Side-chain replacements in a minibinder against 4-oxalocrotonate tautomerase

This site on bacterial 4-oxalocrotonate tautomerase posed a problem of mixed chemistry. Its helices and adjoining loops set acidic and basic side chains beside alanines, a glycine, a proline and a phenylalanine. A binder for such a surface has to cover nonpolar atoms while leaving charged groups either paired or in water.

The target sequence was: MPTTLVEVRRQYSQAEEVGIIDAVHDALVSAFEIPVEDRNVRLIVHEPHRFACSPRHTLPEFYTLVSVDCFAGRSVRAKRKLYTEIVDRLAPFGIPRDHVTINLRESPTENWGYAGGKAACDMDLGFDVNV

The starting design, a minibinder of 94 residues, was: GKDLEILLKEIEKIAKEMGREEDFKKLREYLEKNPEFQKKLEKALETGRAKSVMDALVEEKDKISEDLYAFFGSMIYNVKKREGSIKNLLEKNR

Structure prediction before any mutation:
Amino acid sequence: MPTTLVEVRRQYSQAEEVGIIDAVHDALVSAFEIPVEDRNVRLIVHEPHRFACSPRHTLPEFYTLVSVDCFAGRSVRAKRKLYTEIVDRLAPFGIPRDHVTINLRESPTENWGYAGGKAACDMDLGFDVNV
Amino acid sequence: GKDLEILLKEIEKIAKEMGREEDFKKLREYLEKNPEFQKKLEKALETGRAKSVMDALVEEKDKISEDLYAFFGSMIYNVKKREGSIKNLLEKNR
């Protein structure tokens, strides 16, 4: 059950914001084969003076940071697919592919509490984490 | 096919509202020259889901220009937002 934060440096329209969230969710479905209903993506818009990025970016207003938290165990192949899928699906919003940074953070199921305060390691997850 | 023409008609409308008519003309030209891509889009449209249409576009990424990729992708999301789903657009226009 990944949870994902998208951080941006510009104000998109509300429709574009929903589209950005959907694009990142769709990338996770495609690459990590999670259930379509496991939609846990959130968006934060920063004022540019509060969110610095490398001067190497030619369109710095489009810099985008994607932080994915997930269960440990995905293959390197699935991770590579995720990175590609995210940048490809964000491009329609004017986000250059080289303006996206993705940080994937894995932790064991004992570090995840949900379903009423239960540890994920004590639960039947209902899907294959090792893809 | 009929479903692709329904989608393209809605995209043309949106493109006109945005002053992007030239980009729409380029999209039509690309589709005419690439029948395999047209076929993939028709198959994706059978699902009625924007994700399926985007999947087909993502598969085309290395053949289609970056500008046209971004245009078409943005139009798919615009249609989904306005209509709620691709399925709604298609059913409304049968």
């Amino acid at each position: 059950m990944p949870t994902t934060l998208v951080e941006v440096r510009r104000q998109y329209s509300q429709a574009e914001e929903v589209g950005i969230i959907d694009a990142v969710h769709d990338a996770l479905v495609s690459a990590f084969e999670i259930p379509v209903e496991d939609r846990n993506v959130r968006l934060i818009v920063h004022e540019p003076h509060r969110f610095a990025c490398s001067p190497r970016h030619t369109l710095p207003e489009f810099y985008t940071l994607v932080s994915v938290d997930c269960f440990a165990g995905r293959s390197v192949r699935a991770k590579r697919k995720l990175y590609t899928e995210i940048v490809d699906r964000l491009a329609p919003f004017g986000i250059p592919r080289d303006h996206v940074t993705i940080n994937l953070r894995e932790s064991p199921t004992e570090n995840w509490g949900y379903a009423g305060g239960k540890a994920a390691c004590d639960m039947d997850l209902g899907f294959d984490v090792n893809v | 096919g009929k479903d692709l023409e329904i989608l393209l008609k809605e995209i043309e409308k949106i493109a006109k509202e945005m002053g992007r008519e030239e980009d729409f003309k380029k999209l039509r030209e690309y589709l005419e020259k690439n029948p395999e891509f047209q076929k993939k889009l028709e198959k994706a449209l059978e699902t009625g889901r924007a994700k399926s249409v985007m999947d087909a576009l993502v598969e085309e990424k290395d053949k289609i220009s970056e500008d046209l990729y971004a245009f078409f992708g943005s139009m798919i999301y615009n249609v989904k937002k306005r209509e709620g789903s691709i399925k709604n657009l298609l059913e409304k226009n049968r």

All structures and outcomes described here were predicted by computation, and none was measured. Each variant was made from, and compared with, the best design at that point, called the template.

The Y69T variant was set against the starting design, and its predicted binding was far inferior. In helix 5 of the binder, Y69 had formed a hydrogen bond to the backbone of target D88 and rested against D88 and P92. With threonine, the binder could not be placed reliably on the target. Threonine keeps a hydroxyl but lacks the reach and flat face of tyrosine, and it suits a helix less well, so any of these differences may have contributed.

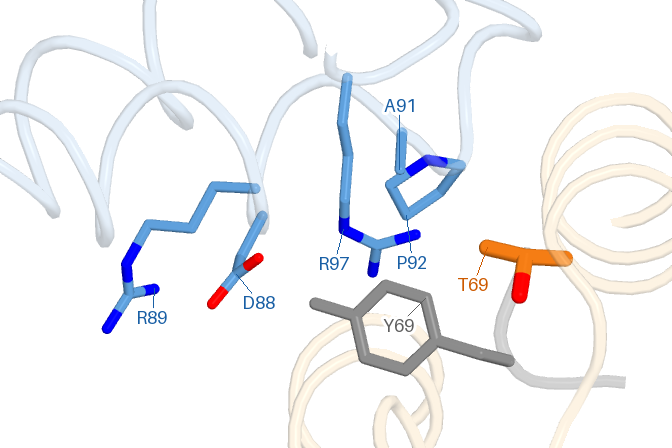
Y69T is shown near target D88, A91 and P92, with the old side chain in gray, the new one in orange and target residues in blue. Only one of the repeated predictions is pictured each time, with dashes for its possible hydrogen bonds; a bond that most other predictions lack is treated as absent in the text.

Making D55E, G73Y and K80R together was predicted to compromise binding severely. In the template, D55 in helix 4 formed a salt bridge with target R89, while in helix 5 G73 grazed target P92 and K80 paired with target D22. The variant had no dependable bound arrangement. Both charged replacements kept their sign but changed their reach, and tyrosine added a ring where there had been no side chain. This variant could not separate those effects.

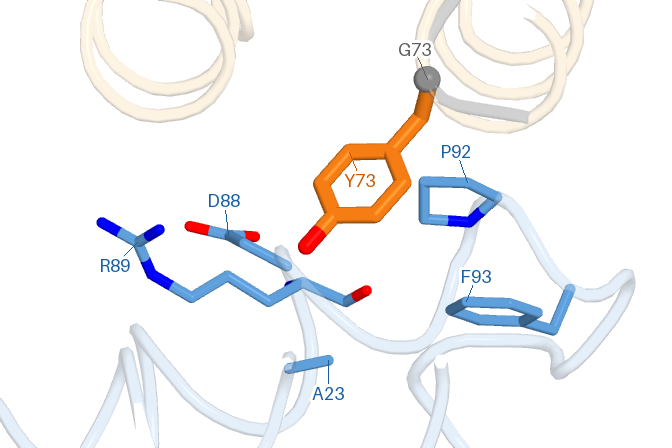
G73Y is shown with the variant laid onto the template's pose, near target A23, D88, R89, P92 and F93.

When S74Y was applied, computed binding went up sharply. Serine at this helix 5 position had contacted only target P92. Tyrosine kept that contact, extended across target F93 and E16, and formed a hydrogen bond to E16. The larger side chain probably helped by covering a nonpolar patch that serine had left partly open, although the hydrogen bond may also have contributed. This variant became the template.

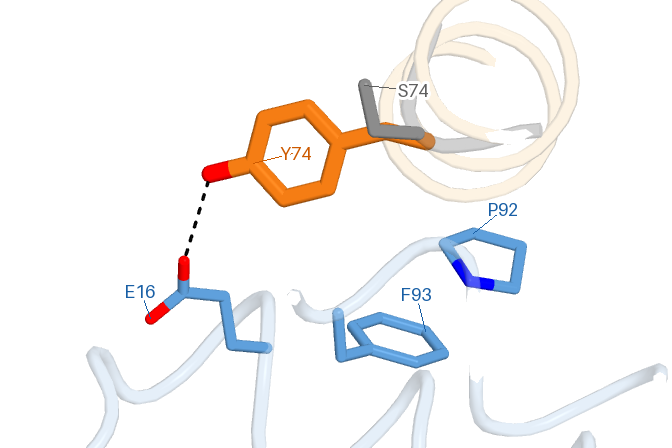
S74Y is shown with target E16, P92 and F93.

The variant combining V58I, Y74L and N78M was compared with the new template, and its predicted binding was superior. In helix 4, V58 had lain against target R89, and isoleucine reached D88 as well. L74 gave up the tyrosine's interactions with target E16 but stayed on P92 and F93. A turn further along helix 5, N78 had made no lasting contact, whereas methionine lay across target A15 and E16. Broader nonpolar coverage was a plausible reason for the gain, though no single replacement could be credited. The hydrogen bond from position 74 was evidently dispensable in this combination. All three replacements were carried forward.

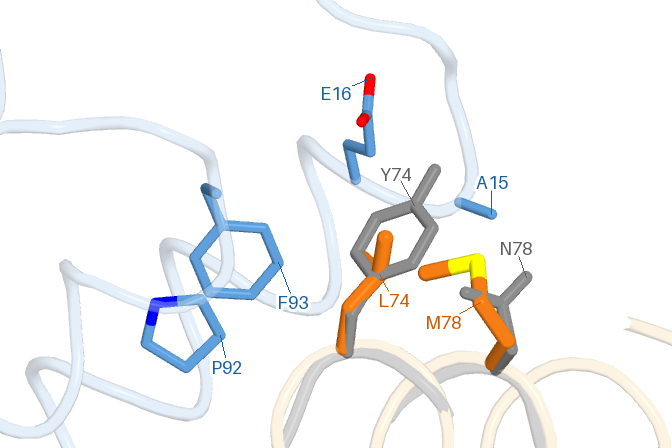
Y74L and N78M are shown with target A15, E16, P92 and F93.

G73Y, made alone, was expected to impair binding badly. Glycine had made only glancing contact with target P92, and with tyrosine no credible complex emerged. Slight contact at a glycine need not mean that there is space to fill. Helix 5 probably passed so close to the target here that a ring could not fit without displacing it. The template kept G73.

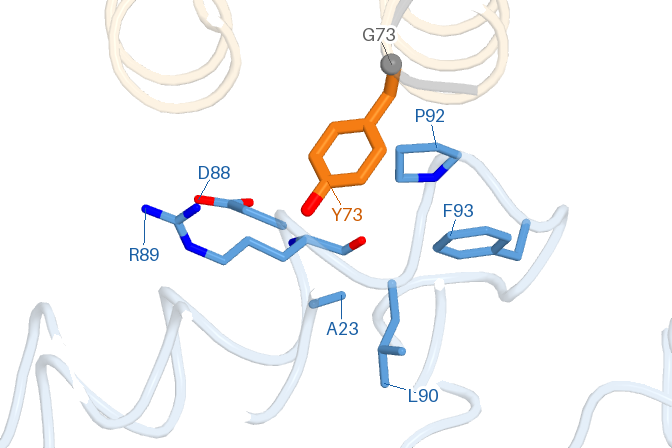
G73Y is shown with the variant superimposed on the template's pose, among target A23, D88, R89, L90, P92 and F93.

With I58W, K61R and K81E applied, modelled binding fell steeply. In helix 4, I58 had sat against target D88 and R89, and K61 had formed a salt bridge with D88. In helix 5, K81 had leaned on target A15. The variant's position was too uncertain for new contacts to be read. Tryptophan may have been too bulky, arginine may have disturbed the salt bridge, or glutamate may have been unwelcome near the target's acidic residues. None of the three was kept.

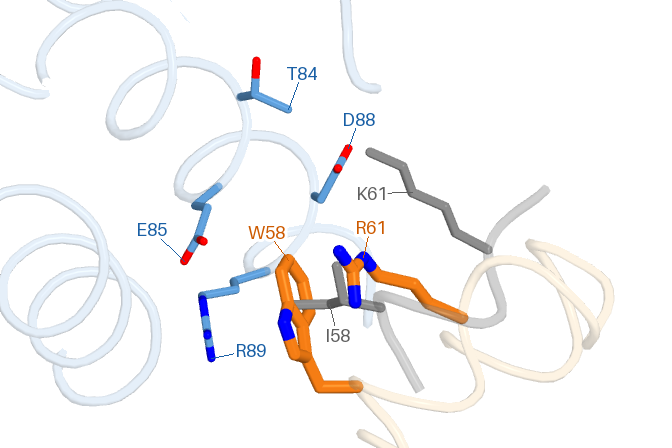
I58W and K61R are shown with target T84, E85, D88 and R89.

Set against the template, the D55P variant was far inferior in predicted binding. The salt bridge from D55 to target R89 disappeared, and proline only brushed that arginine. Binder K51 also lost its contacts with target D26 and V29 and its hydrogen bond to S30. New interactions, between binder M54 and target R89 and between binder K80 and target D26, did not compensate. Proline lacks the backbone amide hydrogen used in a helix, so it probably distorted helix 4 as well as removing a charge. D55 was retained.

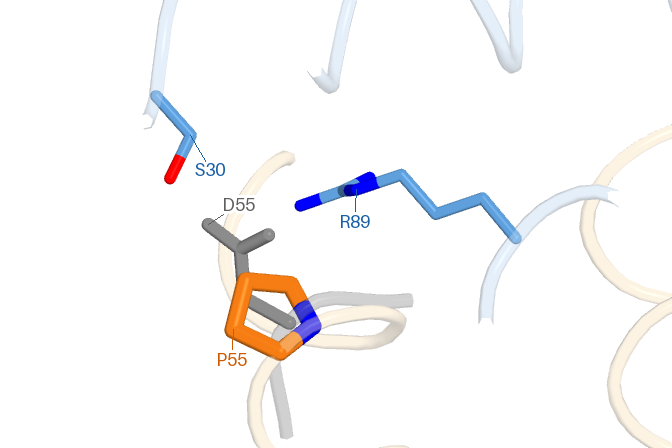
D55P is shown with target S30 and R89.

Making M54F, I58V and A70S was predicted to weaken binding greatly. In helix 4, M54 had skimmed target D88, R89 and P92, and phenylalanine skimmed only R89 and P92. V58 held on to target R89 but lost D88. In helix 5, position 70 stayed in marginal contact with target A91 and P92. Further along, binder L74 lost target P92, and binder M78 lost A15 and E16. These distant losses suggested a shift in how the helices were seated, but the contacts did not reveal which replacement was responsible. The template was unchanged.

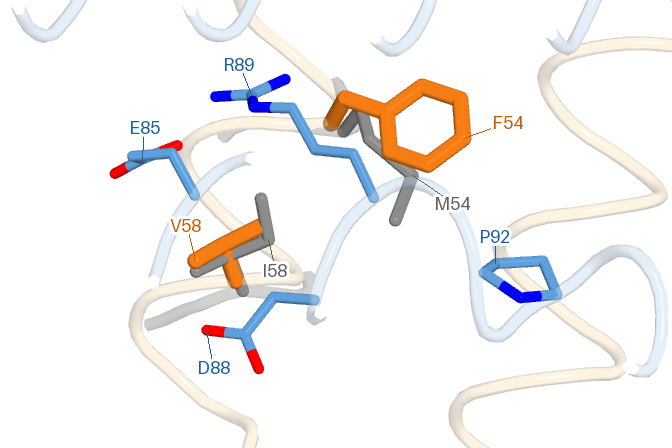
I58V and M54F are shown with target E85, D88, R89 and P92.

When G73L was applied, computed binding dropped by a wide margin. The light touch of glycine on target P92 gave way to a complex with no well-defined arrangement. Leucine is nonpolar and favors helices, yet it fared as tyrosine had, which pointed to lack of room as the shared cause. Glycine stayed.

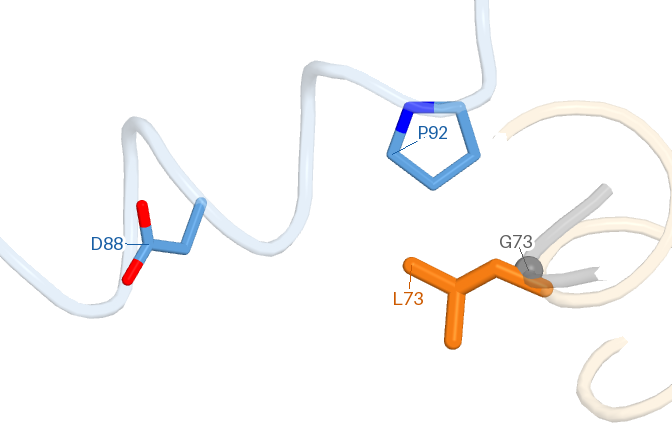
G73L is shown with target D88 and P92.

The variant carrying K51H, Y69Q and G73W was weighed against the template, and its predicted binding was much poorer. In helix 4, K51 had lain along target D26 and V29 and formed a hydrogen bond to S30. Y69 had bonded to the backbone of target D88 and rested on P92, which G73 also approached. No trustworthy binding geometry remained. Tryptophan at 73 fitted the crowding explanation, but the other replacements also altered hydrogen-bonding side chains, so the loss could not be apportioned. All were discarded.

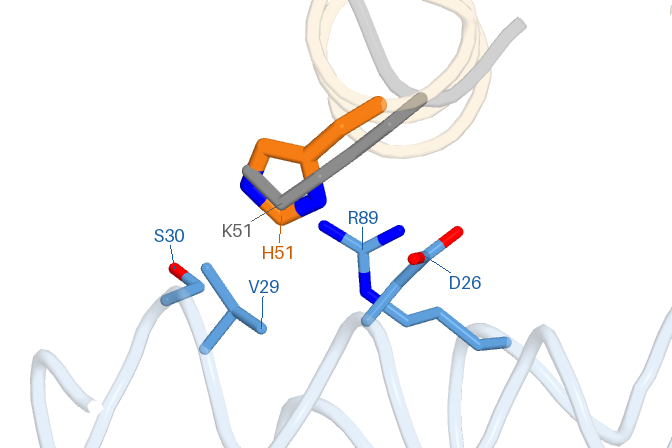
K51H is shown with target D26, V29, S30 and R89.

K51N, G73I and L74I together were expected to compromise binding heavily. They altered the lysine that met target D26, V29 and S30, the glycine beside target P92, and the leucine covering P92 and F93. The binder could not then be located with confidence. Asparagine is much shorter than lysine, and the adjacent isoleucines put branched bulk close to the backbone of helix 5. Crowding at 73 could have been enough, though it was not isolated here. The template stood.

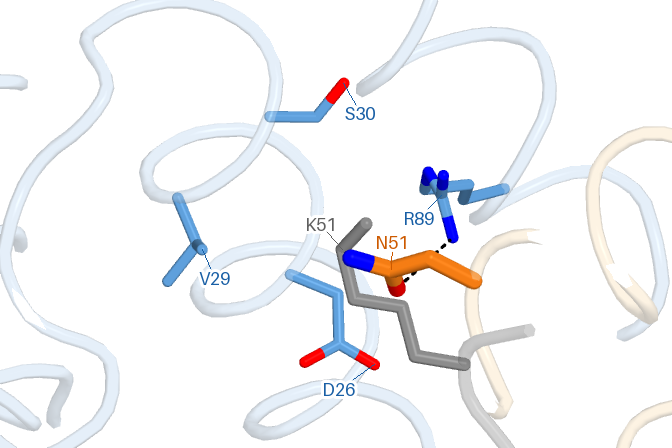
K51N is shown beside target D26, V29, S30 and R89.

With K51F alone, predicted binding went down a long way. Phenylalanine still contacted target D26, V29 and S30, but it could not form the lysine's hydrogen bond to S30. The replacement removed a positive charge from beside target R89, while another like-charge approach appeared between binder K61 and target R97. Nonpolar contact alone thus seemed insufficient at 51, where the amino group was probably worth more than any repulsion from R89 cost. K51 was kept.

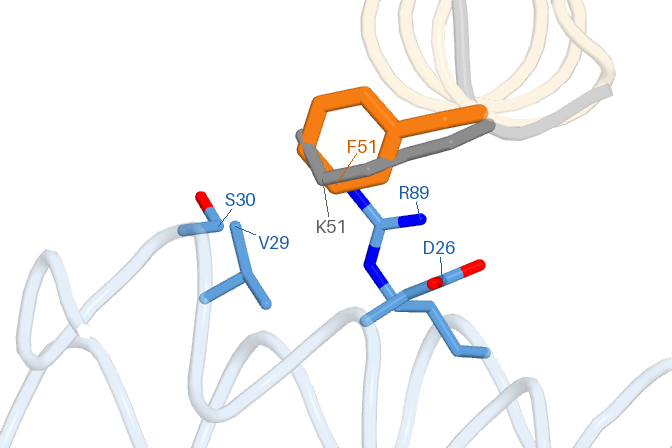
K51F is shown with target D26, V29, S30 and R89.

The K81Y variant was set against the template, and its modelled binding was superior. Lysine at this helix 5 position had contacted only target A15. Tyrosine lay against Q14, A15 and V18 and formed a hydrogen bond to Q14. Its ring probably suited the small nonpolar side chains of this target helix better than a flexible charged chain had, while it still offered glutamine a polar partner. This variant became the template.

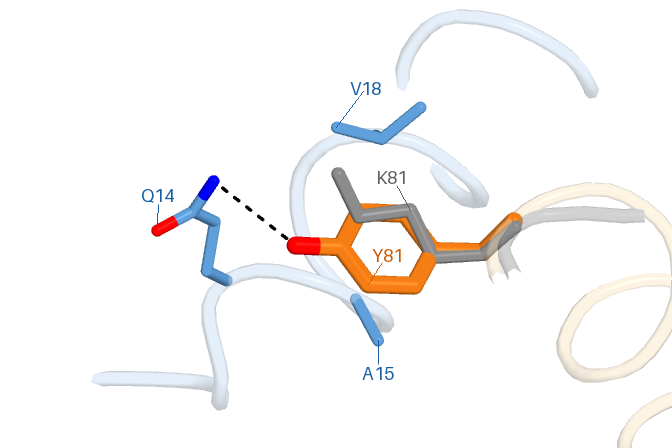
K81Y is shown with target Q14, A15 and V18.

Making E66Q was predicted to leave binding essentially untouched. The salt bridge between E66 in helix 5 and target R97 became a hydrogen bond to the same arginine. Glutamine has nearly the same shape and reach as glutamate, so a neutral polar partner appeared to be enough for this loop residue. With no clear gain, the template kept E66.

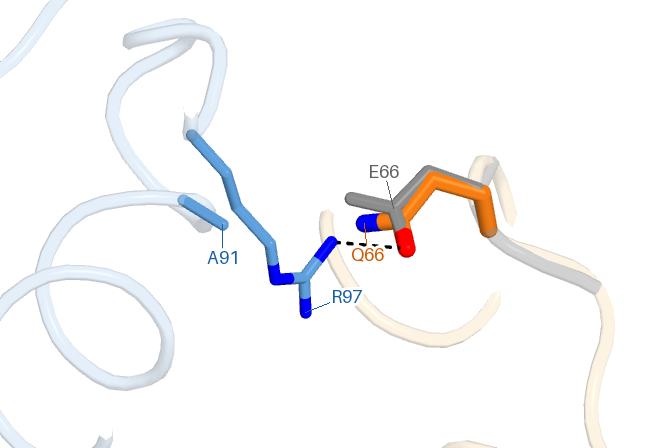
E66Q is shown with target A91 and R97.

When S85G was applied, computed binding stayed flat. This position lay in a binder loop, and neither serine nor glycine made persistent contact with the target. Any added flexibility seemed to matter little to the interface, and the replacement was not carried forward.

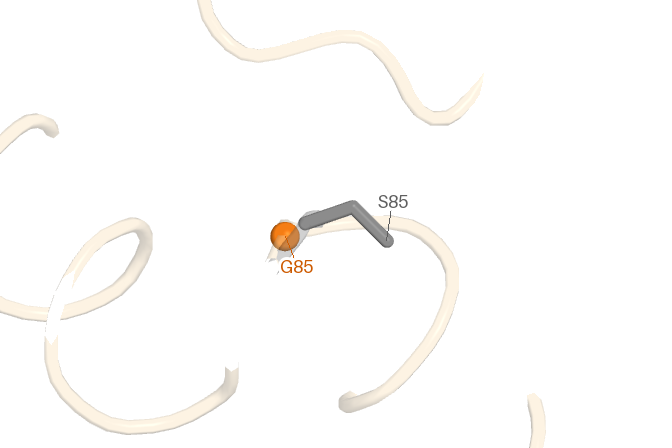
S85G is shown with no target residue near enough to be drawn.

Compared with the template, the Y77L variant was inferior in predicted binding. In helix 5, Y77 had spanned target G19, D22 and A23 on a helix and F93 in a loop. Leucine retained only F93, and binder L74 also lost its contact with target P92. Glycine and alanine leave a shallow surface on a helix, which a long, flat ring probably covered better than a shorter, branched side chain could. Y77 remained.

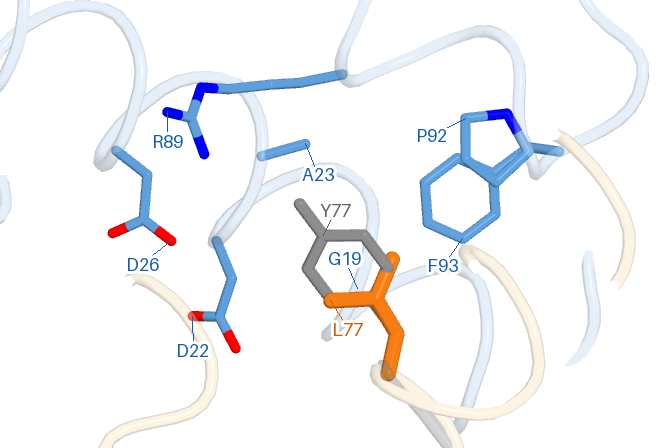
Y77L is shown near target G19, D22, A23, P92 and F93.

M78L was expected to leave binding about the same. Methionine in helix 5 had rested on target A15 and E16, whereas leucine scarcely reached A15. The reduced contact did not explain the level outcome; perhaps those interactions contributed little, or leucine compensated in some other way. The template kept M78.

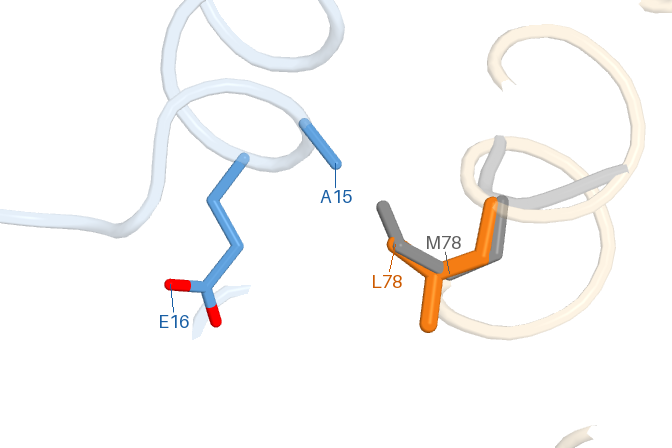
M78L is shown with target A15 and E16.

The best design overall was therefore the K81Y variant, which differed from the start by V58I, S74L, N78M and K81Y. Its predicted binding was far better than that of the starting design, and its interface was modelled with confidence.

Its sequence was: GKDLEILLKEIEKIAKEMGREEDFKKLREYLEKNPEFQKKLEKALETGRAKSVMDALIEEKDKISEDLYAFFGLMIYMVKYREGSIKNLLEKNR

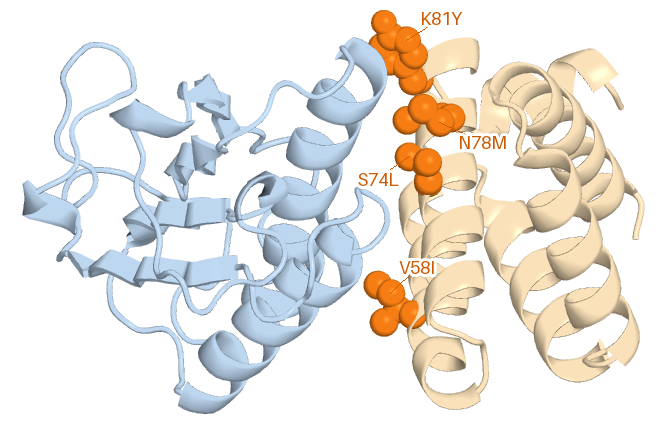
The whole final complex is shown with the target in pale blue, the binder in pale orange and the side chains that differ from the start as orange spheres.

Taken together, the predictions favored a binder whose helix 5 covered target P92 and F93 and continued along the target helix from Q14 to A23. They favored tyrosine at binder position 69 to reach the backbone of target D88, at 77 to span target G19 to F93, and at 81 to meet target Q14, A15 and V18. Binder position 74 did well with a large side chain over P92 and F93, either tyrosine or, alongside other replacements, leucine. Position 78 accepted methionine or leucine, and position 66 accepted glutamate or glutamine opposite target R97.

On helix 4, the predictions favored lysine at 51 for target D26, V29 and S30, and aspartate at 55 for target R89. The best design also held I58 against target D88 and R89, and paired K61 with target D88 and K80 with target D22, although these binder positions were never varied alone. The predictions argued against proline at 55, phenylalanine in place of K51, shorter side chains at 69 or 77, and bulk at 73, where glycine appeared to let the binder lie close to the target.